# Nanobody mutations against a Pseudomonas syringae phosphodiesterase

The target is C-di-GMP-specific phosphodiesterase class I from Pseudomonas syringae.

Target sequence: MLATHKLPPPTFTINEIVSAIKRDEFMAFYQPQIDLHSYELSGIELLARWQHPCHGLLAPPQIFPSIVNAGLFNELSHSLIRQALSTQNNLLGQGLDFPLSINLEPSQISDSSFINTMIEQIDQGALSRRPLIIDH

Starting nanobody, numbered sequentially along the chain: QVQLQESGGGLVQPGGSLRLSCAASGFTFSIPGVRWYRQAPGEEREFVAFINGNNGRTNYADSVKGRFTISRDNGKNTLYLQMNSLKPEDTAVYFCVALNPFEPDSWGQGTQVTVSS

This is the structural model for those sequences.
Amino acid sequence: MLATHKLPPPTFTINEIVSAIKRDEFMAFYQPQIDLHSYELSGIELLARWQHPCHGLLAPPQIFPSIVNAGLFNELSHSLIRQALSTQNNLLGQGLDFPLSINLEPSQISDSSFINTMIEQIDQGALSRRPLIIDH
Amino acid sequence: QVQLQESGGGLVQPGGSLRLSCAASGFTFSIPGVRWYRQAPGEEREFVAFINGNNGRTNYADSVKGRFTISRDNGKNTLYLQMNSLKPEDTAVYFCVALNPFEPDSWGQGTQVTVSS
């Protein structure tokens, strides 16, 4: 093992975050969940990752401090929900109908404007009778 | 584990075109982030293009925007890079890469593109 000298992770500006959200560089990824009794797929958890052009795939600890500082959780969540609905609809067309789980911040859950917009987004976009599940 | 194989590189004159292909096998249930990088001799790898597997949204490096088009074959696990109006500075080895949070990054072996008069 050789230790390498590394600079601290970069801090991202508000403009970088806004641009990244608009360009869908923040991408939904999915973690399958297995029912331990049947060993069948029971659901899928949505995970956020930033497909950064220079830094590669960035995980939530590297992303969320900048999102909090920029005040852009709602915008990010809308983007990820749109992506997840598109994927869920494609899977449904292939005969696969699974619930998707999305994590929201407590401040988002208590924000009635955000929640109403998200519900409308899901109602208008989902073909599944098993729409997105909110986890907090 | 996704395995990637690039093809379509070659020698081309300035202003010419090439179409690179990247065949993927070993597909997983999770949709990976897939992109093209390139590396010229003595330089670091440079991002070229990305496609979002959820909705097909594309992104490009400023140096190739308007000249290159990334796409994916519906129903097949093949990624393409159409390169038009090629310039000598596009000379590089081109790699397709699958980035996945649950697995090590999967890189193809690369395909050489040489733009020379």
């Amino acid at each position: 093992m050789l230790a390498t000298h590394k600079l601290p992770p970069p801090t991202f500006t508000i403009n970088e975050i806004v641009s990244a959200i608009k360009r869908d560089e923040f991408m939904a990824f999915y973690q399958p969940q297995i029912d331990l009794h049947s060993y069948e797929l029971s659901g899928i958890e949505l995970l956020a990752r930033w497909q950064h052009p220079c830094h590669g795939l960035l995980a939530p600890p590297q992303i969320f401090p900048s999102i909090v500082n920029a005040g852009l959780f709602n915008e990010l969540s809308h983007s990820l929900i749109r992506q997840a609905l598109s994927t869920q609809n494609n899977l449904l067309g292939q005969g696969l109908d699974f619930p998707l789980s999305i994590n929201l911040e407590p401040s988002q859950i208590s924000d009635s404007s955000f929640i109403n917009t998200m519900i409308e987004q899901i109602d208008q976009g989902a073909l599944s009778r098993r729409p997105l599940i909110i986890d907090h | 584990q996704v395995q990637l194989q690039e093809s379509g590189g070659g020698l081309v004159q300035p202003g010419g075109s090439l179409r690179l292909s990247c065949a993927a096998s070993g597909f997983t249930f999770s949709i990976p982030g897939v992109r093209w990088y390139r590396q010229a001799p003595g330089e670091e790898r440079e991002f070229v293009a990305f496609i979002n597997g959820n909705n097909g949204r594309t992104n490009y490096a400023d140096s190739v925007k308007g000249r290159f088009t990334i796409s994916r074959d519906n129903g097949k696990n093949t990624l393409y890079l159409q390169m038009n109006s090629l310039k000598p500075e596009d000379t590089a080895v081109y790699f397709c890469v699958a980035l996945n949070p649950f697995e090590p990054d999967s890189w193809g072996q690369g395909t050489q593109v040489t733009v020379s008069s």

All structures and binding outcomes here come from computer prediction, and none has been measured in the laboratory.

## CDR2 and the neighbouring loops

What happens when the starting nanobody, the initial parent sequence, takes p.Arg35Asn and p.Arg57Trp?

The design is predicted to bind far more weakly and cannot be placed reliably on the target. In the parent, Arg35 in CDR1 rests against target Gln51. Arg57 in CDR2 lies along target Arg23 and Asp24, forming a salt bridge with Asp24 and a hydrogen bond to the Lys22 backbone. Asparagine has less reach, and tryptophan has no charge to pair with aspartate, so either could be responsible.

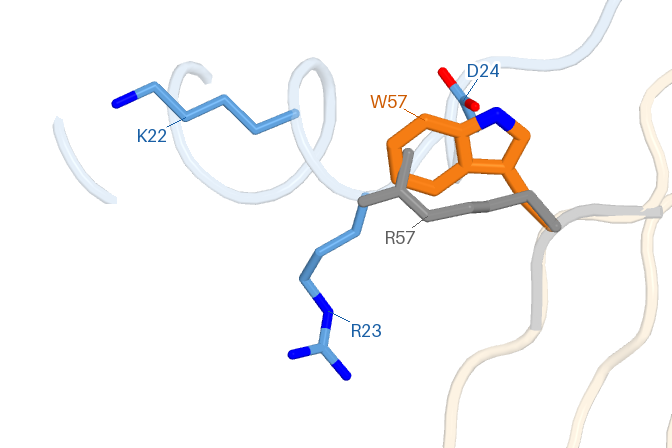
Close-up of p.Arg57Trp overlaid on the parent's pose, with the old side chain gray, the new one orange and target Lys22, Arg23 and Asp24 blue. Only one of the repeated predictions is pictured each time, with dashes for its possible hydrogen bonds; a bond that most other predictions lack is treated as absent in the text.

How does the nanobody fare with p.Val34Lys and p.Asn55His?

Predicted binding is much weaker, with no dependable arrangement of the complex. Val34 in CDR1 has no lasting contact with the target, while Asn55 in CDR2 hydrogen-bonds to target Asp24. A bulkier histidine may fit poorly there, or lysine may disturb the nanobody's own fold.

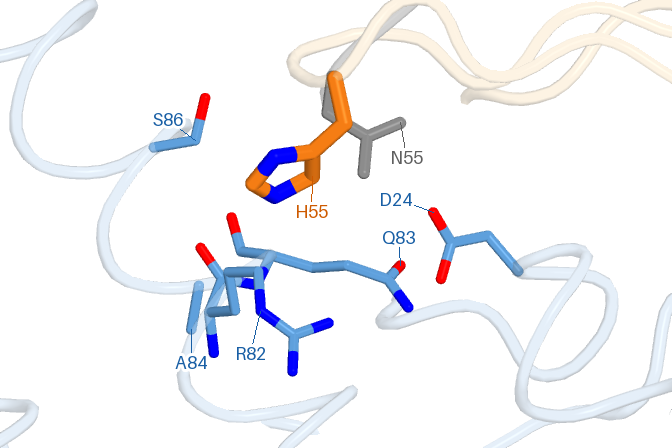
The p.Asn55His mutation overlaid on the parent's pose, near target Asp24, Arg82, Gln83 and Ser86.

What do p.Gly53Phe and p.Pro101Ile do together?

They are predicted to make binding far weaker and leave the pose uncertain. Gly53 in CDR2 only grazes target Met27, and Pro101 in CDR3 sits against target Phe29 and Arg49. Glycine permits tight turns and proline restrains the backbone, so replacing them could reshape both loops.

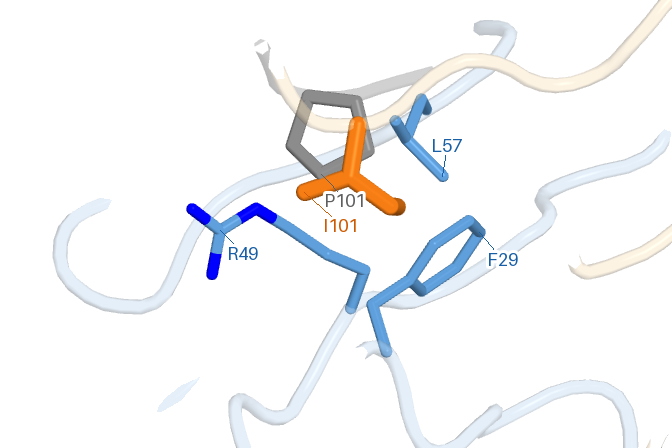
The p.Pro101Ile mutation overlaid on the parent's pose, beside target Phe29, Arg49 and Leu57.

## CDR1 and the start of CDR2

What follows from p.Phe29Gly with p.Phe50Leu?

This design is expected to bind much more weakly, and its position on the target is unresolved. The parent's Phe29 in CDR1 touches target Ile44, and its Phe50 in CDR2 lies against target Met27 and Gln51. Losing both rings probably removes useful nonpolar surface.

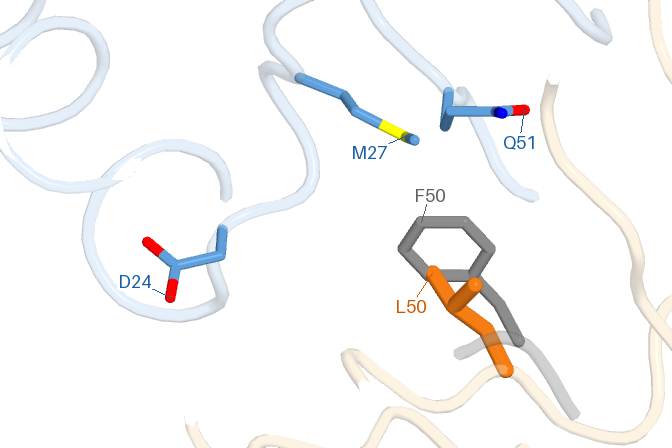
The p.Phe50Leu mutation overlaid on the parent's pose, with target Asp24, Met27 and Gln51.

And p.Phe29Leu with p.Asn52Gln?

The nanobody is again predicted to bind far more weakly, without a trustworthy pose. Leucine keeps position 29 hydrophobic but changes the shape offered to target Ile44. The parent's Asn52 in CDR2 touches target Met27 and hydrogen-bonds to Gln83 and the Asp24 backbone. Glutamine carries the same amide one carbon further out, which may misalign those bonds.

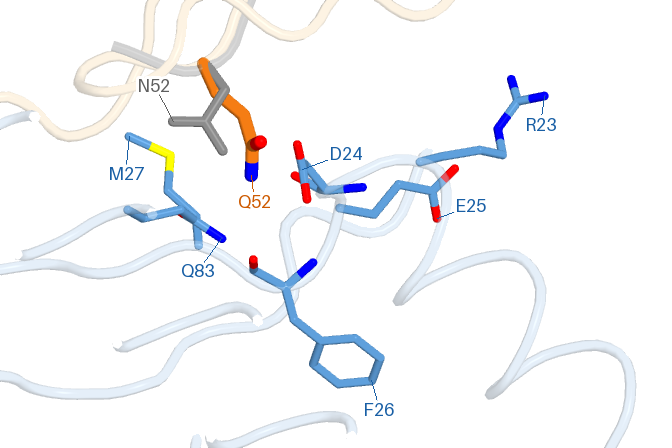
The p.Asn52Gln mutation overlaid on the parent's pose, among target Asp24, Met27 and Gln83.

What is the effect of p.Ser30Phe and p.Phe50Trp?

The design is predicted to bind far more tightly and becomes the parent sequence, carrying both mutations forward. Ser30 in CDR1 makes no persistent contact, whereas phenylalanine there settles against target Tyr30 and Thr87, plausibly burying more surface. Trp50 keeps the contact with target Gln51 and trades Met27 for Glu25.

Elsewhere, nanobody Pro32 meets target Tyr30, and Pro101 gains contact with target Leu47 and a backbone hydrogen bond to Arg49. Framework Phe47 leaves target Pro53, and nanobody Asn59 loses its hydrogen bonds to target Arg23. This design alone cannot divide the credit between the mutations.

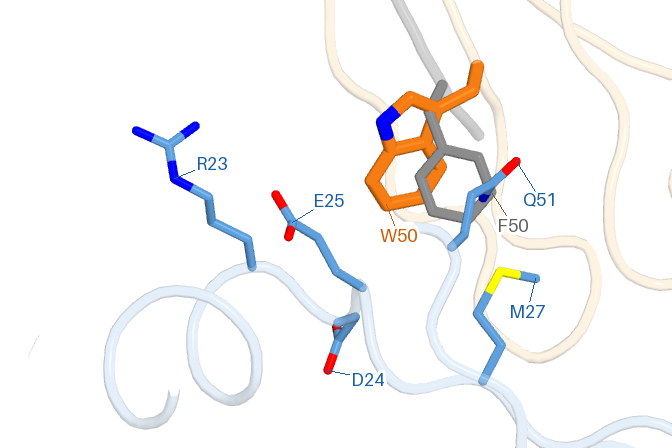
The p.Phe50Trp mutation with target Glu25, Met27 and Gln51.

## The hydrogen bonds of CDR2

How does this parent respond to p.Asn52Tyr and p.Arg57Glu?

It is predicted to bind much more weakly, and no reliable complex emerges. Tyrosine is probably too large to reproduce the bonds from Asn52 to target Asp24 and Gln83. Glutamate replaces the Arg57 salt bridge partner of target Asp24 with a negative charge, which could repel it.

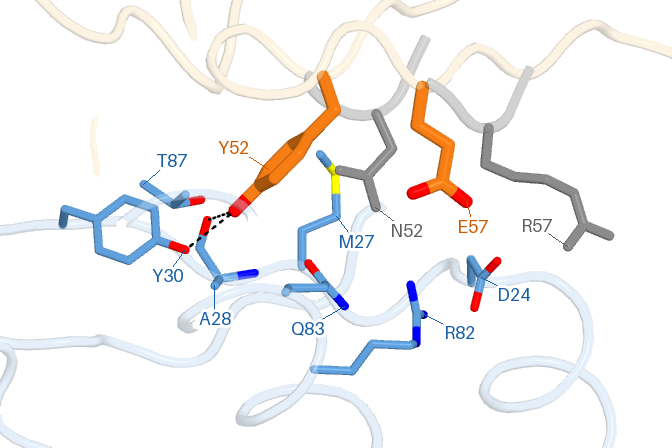
The p.Asn52Tyr and p.Arg57Glu mutations, with target residues including Asp24, Met27 and Gln83.

What comes of p.Pro32Asn and p.Asn54Arg?

Modelled binding is far weaker, and the nanobody's placement is unclear. The parent's Pro32 in CDR1 nestles against target Phe29 and Tyr30. Its Asn54 hydrogen-bonds to target Tyr30, Gln83, Thr87 and the Ala28 backbone, and bonds through its own backbone to Ser86. Arginine seems too long for such a closely surrounded site, though losing the proline may also matter.

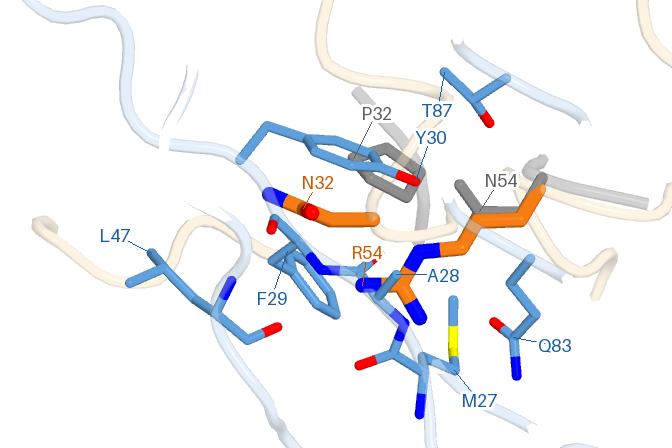
The p.Asn54Arg and p.Pro32Asn mutations overlaid on the parent's pose, near target Ala28, Phe29, Tyr30, Gln83 and Thr87.

Where do p.Trp50Phe and p.Asn55Ser lead?

This design is predicted to bind more tightly and becomes the parent sequence, with Phe30, Phe50 and Ser55. The restored Phe50 returns from target Glu25 to Met27 while keeping Gln51, and the smaller Ser55 preserves the hydrogen bond to target Asp24. Nanobody Asn59 regains its bonds to target Arg23, and Arg35 shifts its hydrogen bond from the backbone of target His52 to that of Pro53.

Nanobody Phe29 loses contact with target Pro32, as does nanobody Pro32 with target Tyr30. Either mutation could supply the gain, but tryptophan at position 50 is evidently not required.

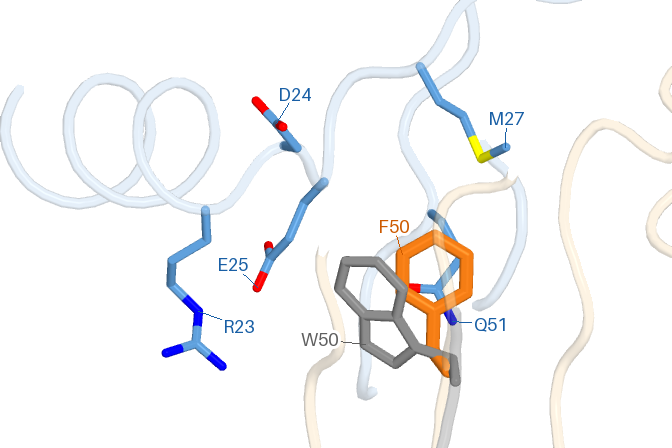
The p.Trp50Phe mutation beside target Glu25, Met27 and Gln51.

## The aromatic residues of CDR1 and their partners

What changes with p.Phe30Tyr and p.Phe102Gln?

The design is expected to bind more weakly. The nanobody's new Tyr30 still rests on target Tyr30 and Thr87. In CDR3, Phe102 covers target Gln31 and Leu47, but glutamine keeps only Leu47. Nanobody Pro32 regains target Tyr30, while Arg35 loses its bond to target Pro53 and Leu99 leaves target Met27. The missing CDR3 ring is a plausible cause, although the added hydroxyl at position 30 may contribute.

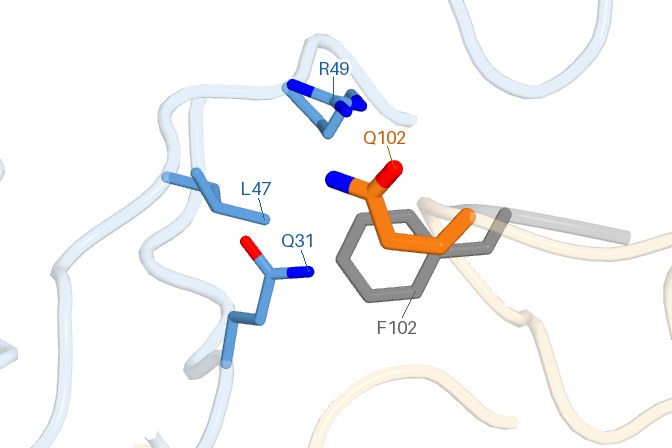
The p.Phe102Gln mutation with target Gln31, Leu47 and Arg49.

What about p.Phe29Pro and p.Arg57Tyr?

Together they are predicted to make the nanobody bind far more weakly, with no convincing pose. In this parent, Phe29 leans on target Leu96, and Arg57 lies along target Arg23 and Asp24 while bonding to the Lys22 backbone. Proline may kink CDR1, and a rigid tyrosine is unlikely to follow arginine's flexible path.

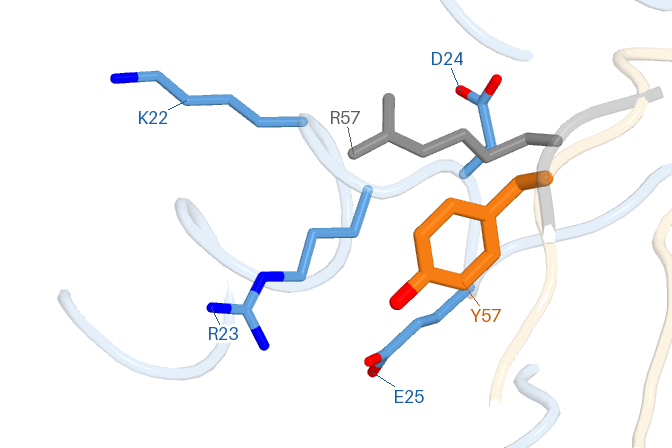
The p.Arg57Tyr mutation near target Lys22, Arg23, Asp24 and Glu25.

What results from p.Phe29Tyr and p.Asn52Tyr?

The prediction is much weaker binding and an undetermined pose. At position 29, tyrosine adds a polar hydroxyl to the ring that meets hydrophobic target Leu96. At position 52, it replaces the compact amide that bonds to target Asp24 and Gln83. Both tested replacements for Asn52 are larger, which suggests limited room, though neither is tried alone.

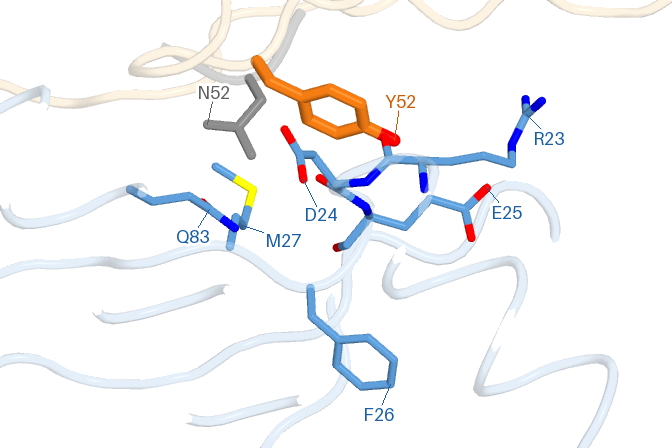
The p.Asn52Tyr mutation overlaid on the parent's pose, among target Asp24, Met27 and Gln83.

How do p.Phe29Pro and p.Phe30Ser affect the design?

It is predicted to bind far more weakly. The parent's two rings reach target Leu96, Tyr30 and Thr87, whereas neither Pro29 nor Ser30 keeps a stable contact. Nanobody Arg35 also loses its bond to the target Pro53 backbone. The aromatic pair appears to anchor CDR1, although the share of each ring is unknown.

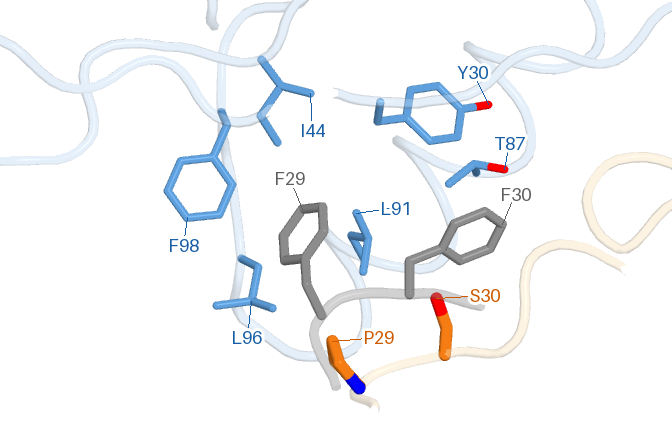
The p.Phe30Ser and p.Phe29Pro mutations, with target Tyr30, Ile44, Thr87, Leu91 and Leu96.

## CDR3 and the polar contacts of other loops

What do p.Asn54Asp and p.Phe102Arg bring?

Computed binding is far weaker, and the complex has no well-supported geometry. Aspartate matches the size of Asn54 but lacks its side-chain hydrogen-bond donor and puts a charge among target Ala28, Tyr30 and Thr87. Arginine replaces the ring lying on target Gln31 and Leu47. Either site may tolerate charge poorly.

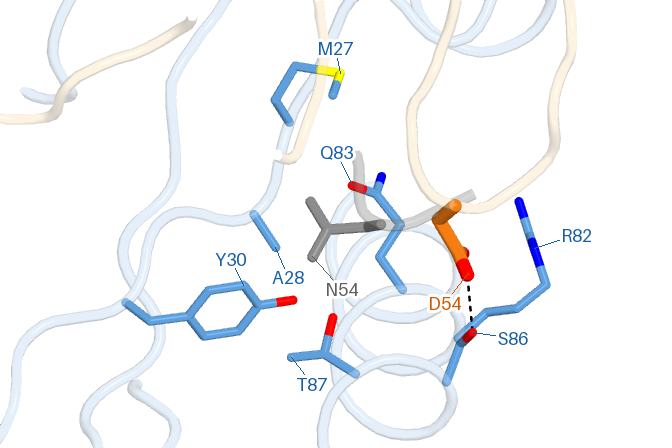
The p.Asn54Asp mutation surrounded by target Ala28, Tyr30, Gln83, Ser86 and Thr87.

What happens with p.Arg35Ser and p.Leu99Arg?

The nanobody is predicted to bind much more weakly and cannot be positioned with any certainty. Serine is probably too short to reach target Gln51 and the Pro53 backbone as Arg35 does. Leu99 in CDR3 fits among target Met27, Phe29, Gln51 and Leu57, a largely nonpolar patch where arginine's charge is likely costly.

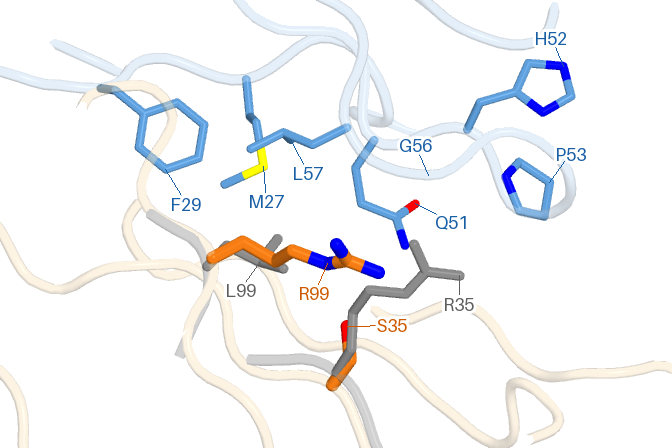
The p.Leu99Arg and p.Arg35Ser mutations overlaid on the parent's pose, near target Met27, Phe29, Gln51, Pro53 and Leu57.

## The interface as a whole

The best design differs from the start by p.Ser30Phe and p.Asn55Ser. It is predicted to bind far more tightly than the starting nanobody, with moderate confidence in the modelled interface.

Its sequence is: QVQLQESGGGLVQPGGSLRLSCAASGFTFFIPGVRWYRQAPGEEREFVAFINGNSGRTNYADSVKGRFTISRDNGKNTLYLQMNSLKPEDTAVYFCVALNPFEPDSWGQGTQVTVSS

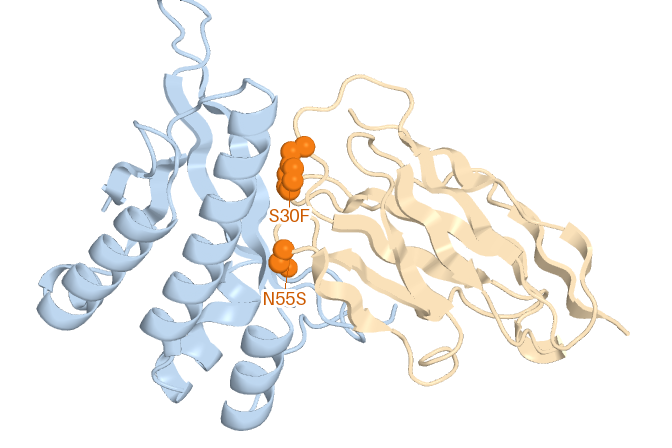
The whole final complex, with the target pale blue, the nanobody pale orange and the side chains that differ from the start as orange spheres.

What does this target want from a binder?

Mutations are only tested in pairs, so preferences at single positions are inferences. The predictions favor nanobody phenylalanines at position 29 against target Leu96, at 30 against Tyr30 and Thr87, at 50 against Met27 and Gln51, and at 102 against Gln31 and Leu47. Nanobody Leu99 and Pro101 add nonpolar cover around target Phe29.

In CDR2, they favor small, neutral hydrogen-bonding side chains: Asn52 toward target Asp24 and Gln83, Asn54 toward Ala28, Tyr30 and Thr87, and serine or asparagine at 55 toward Asp24. Long arginines suit nanobody position 35, by target Gln51 and Pro53, and position 57, along target Lys22 to Asp24.

The predictions argue against enlarging nanobody residues 52 to 55, placing charge at 54, 99 or 102, replacing either arginine, or removing the CDR1 rings.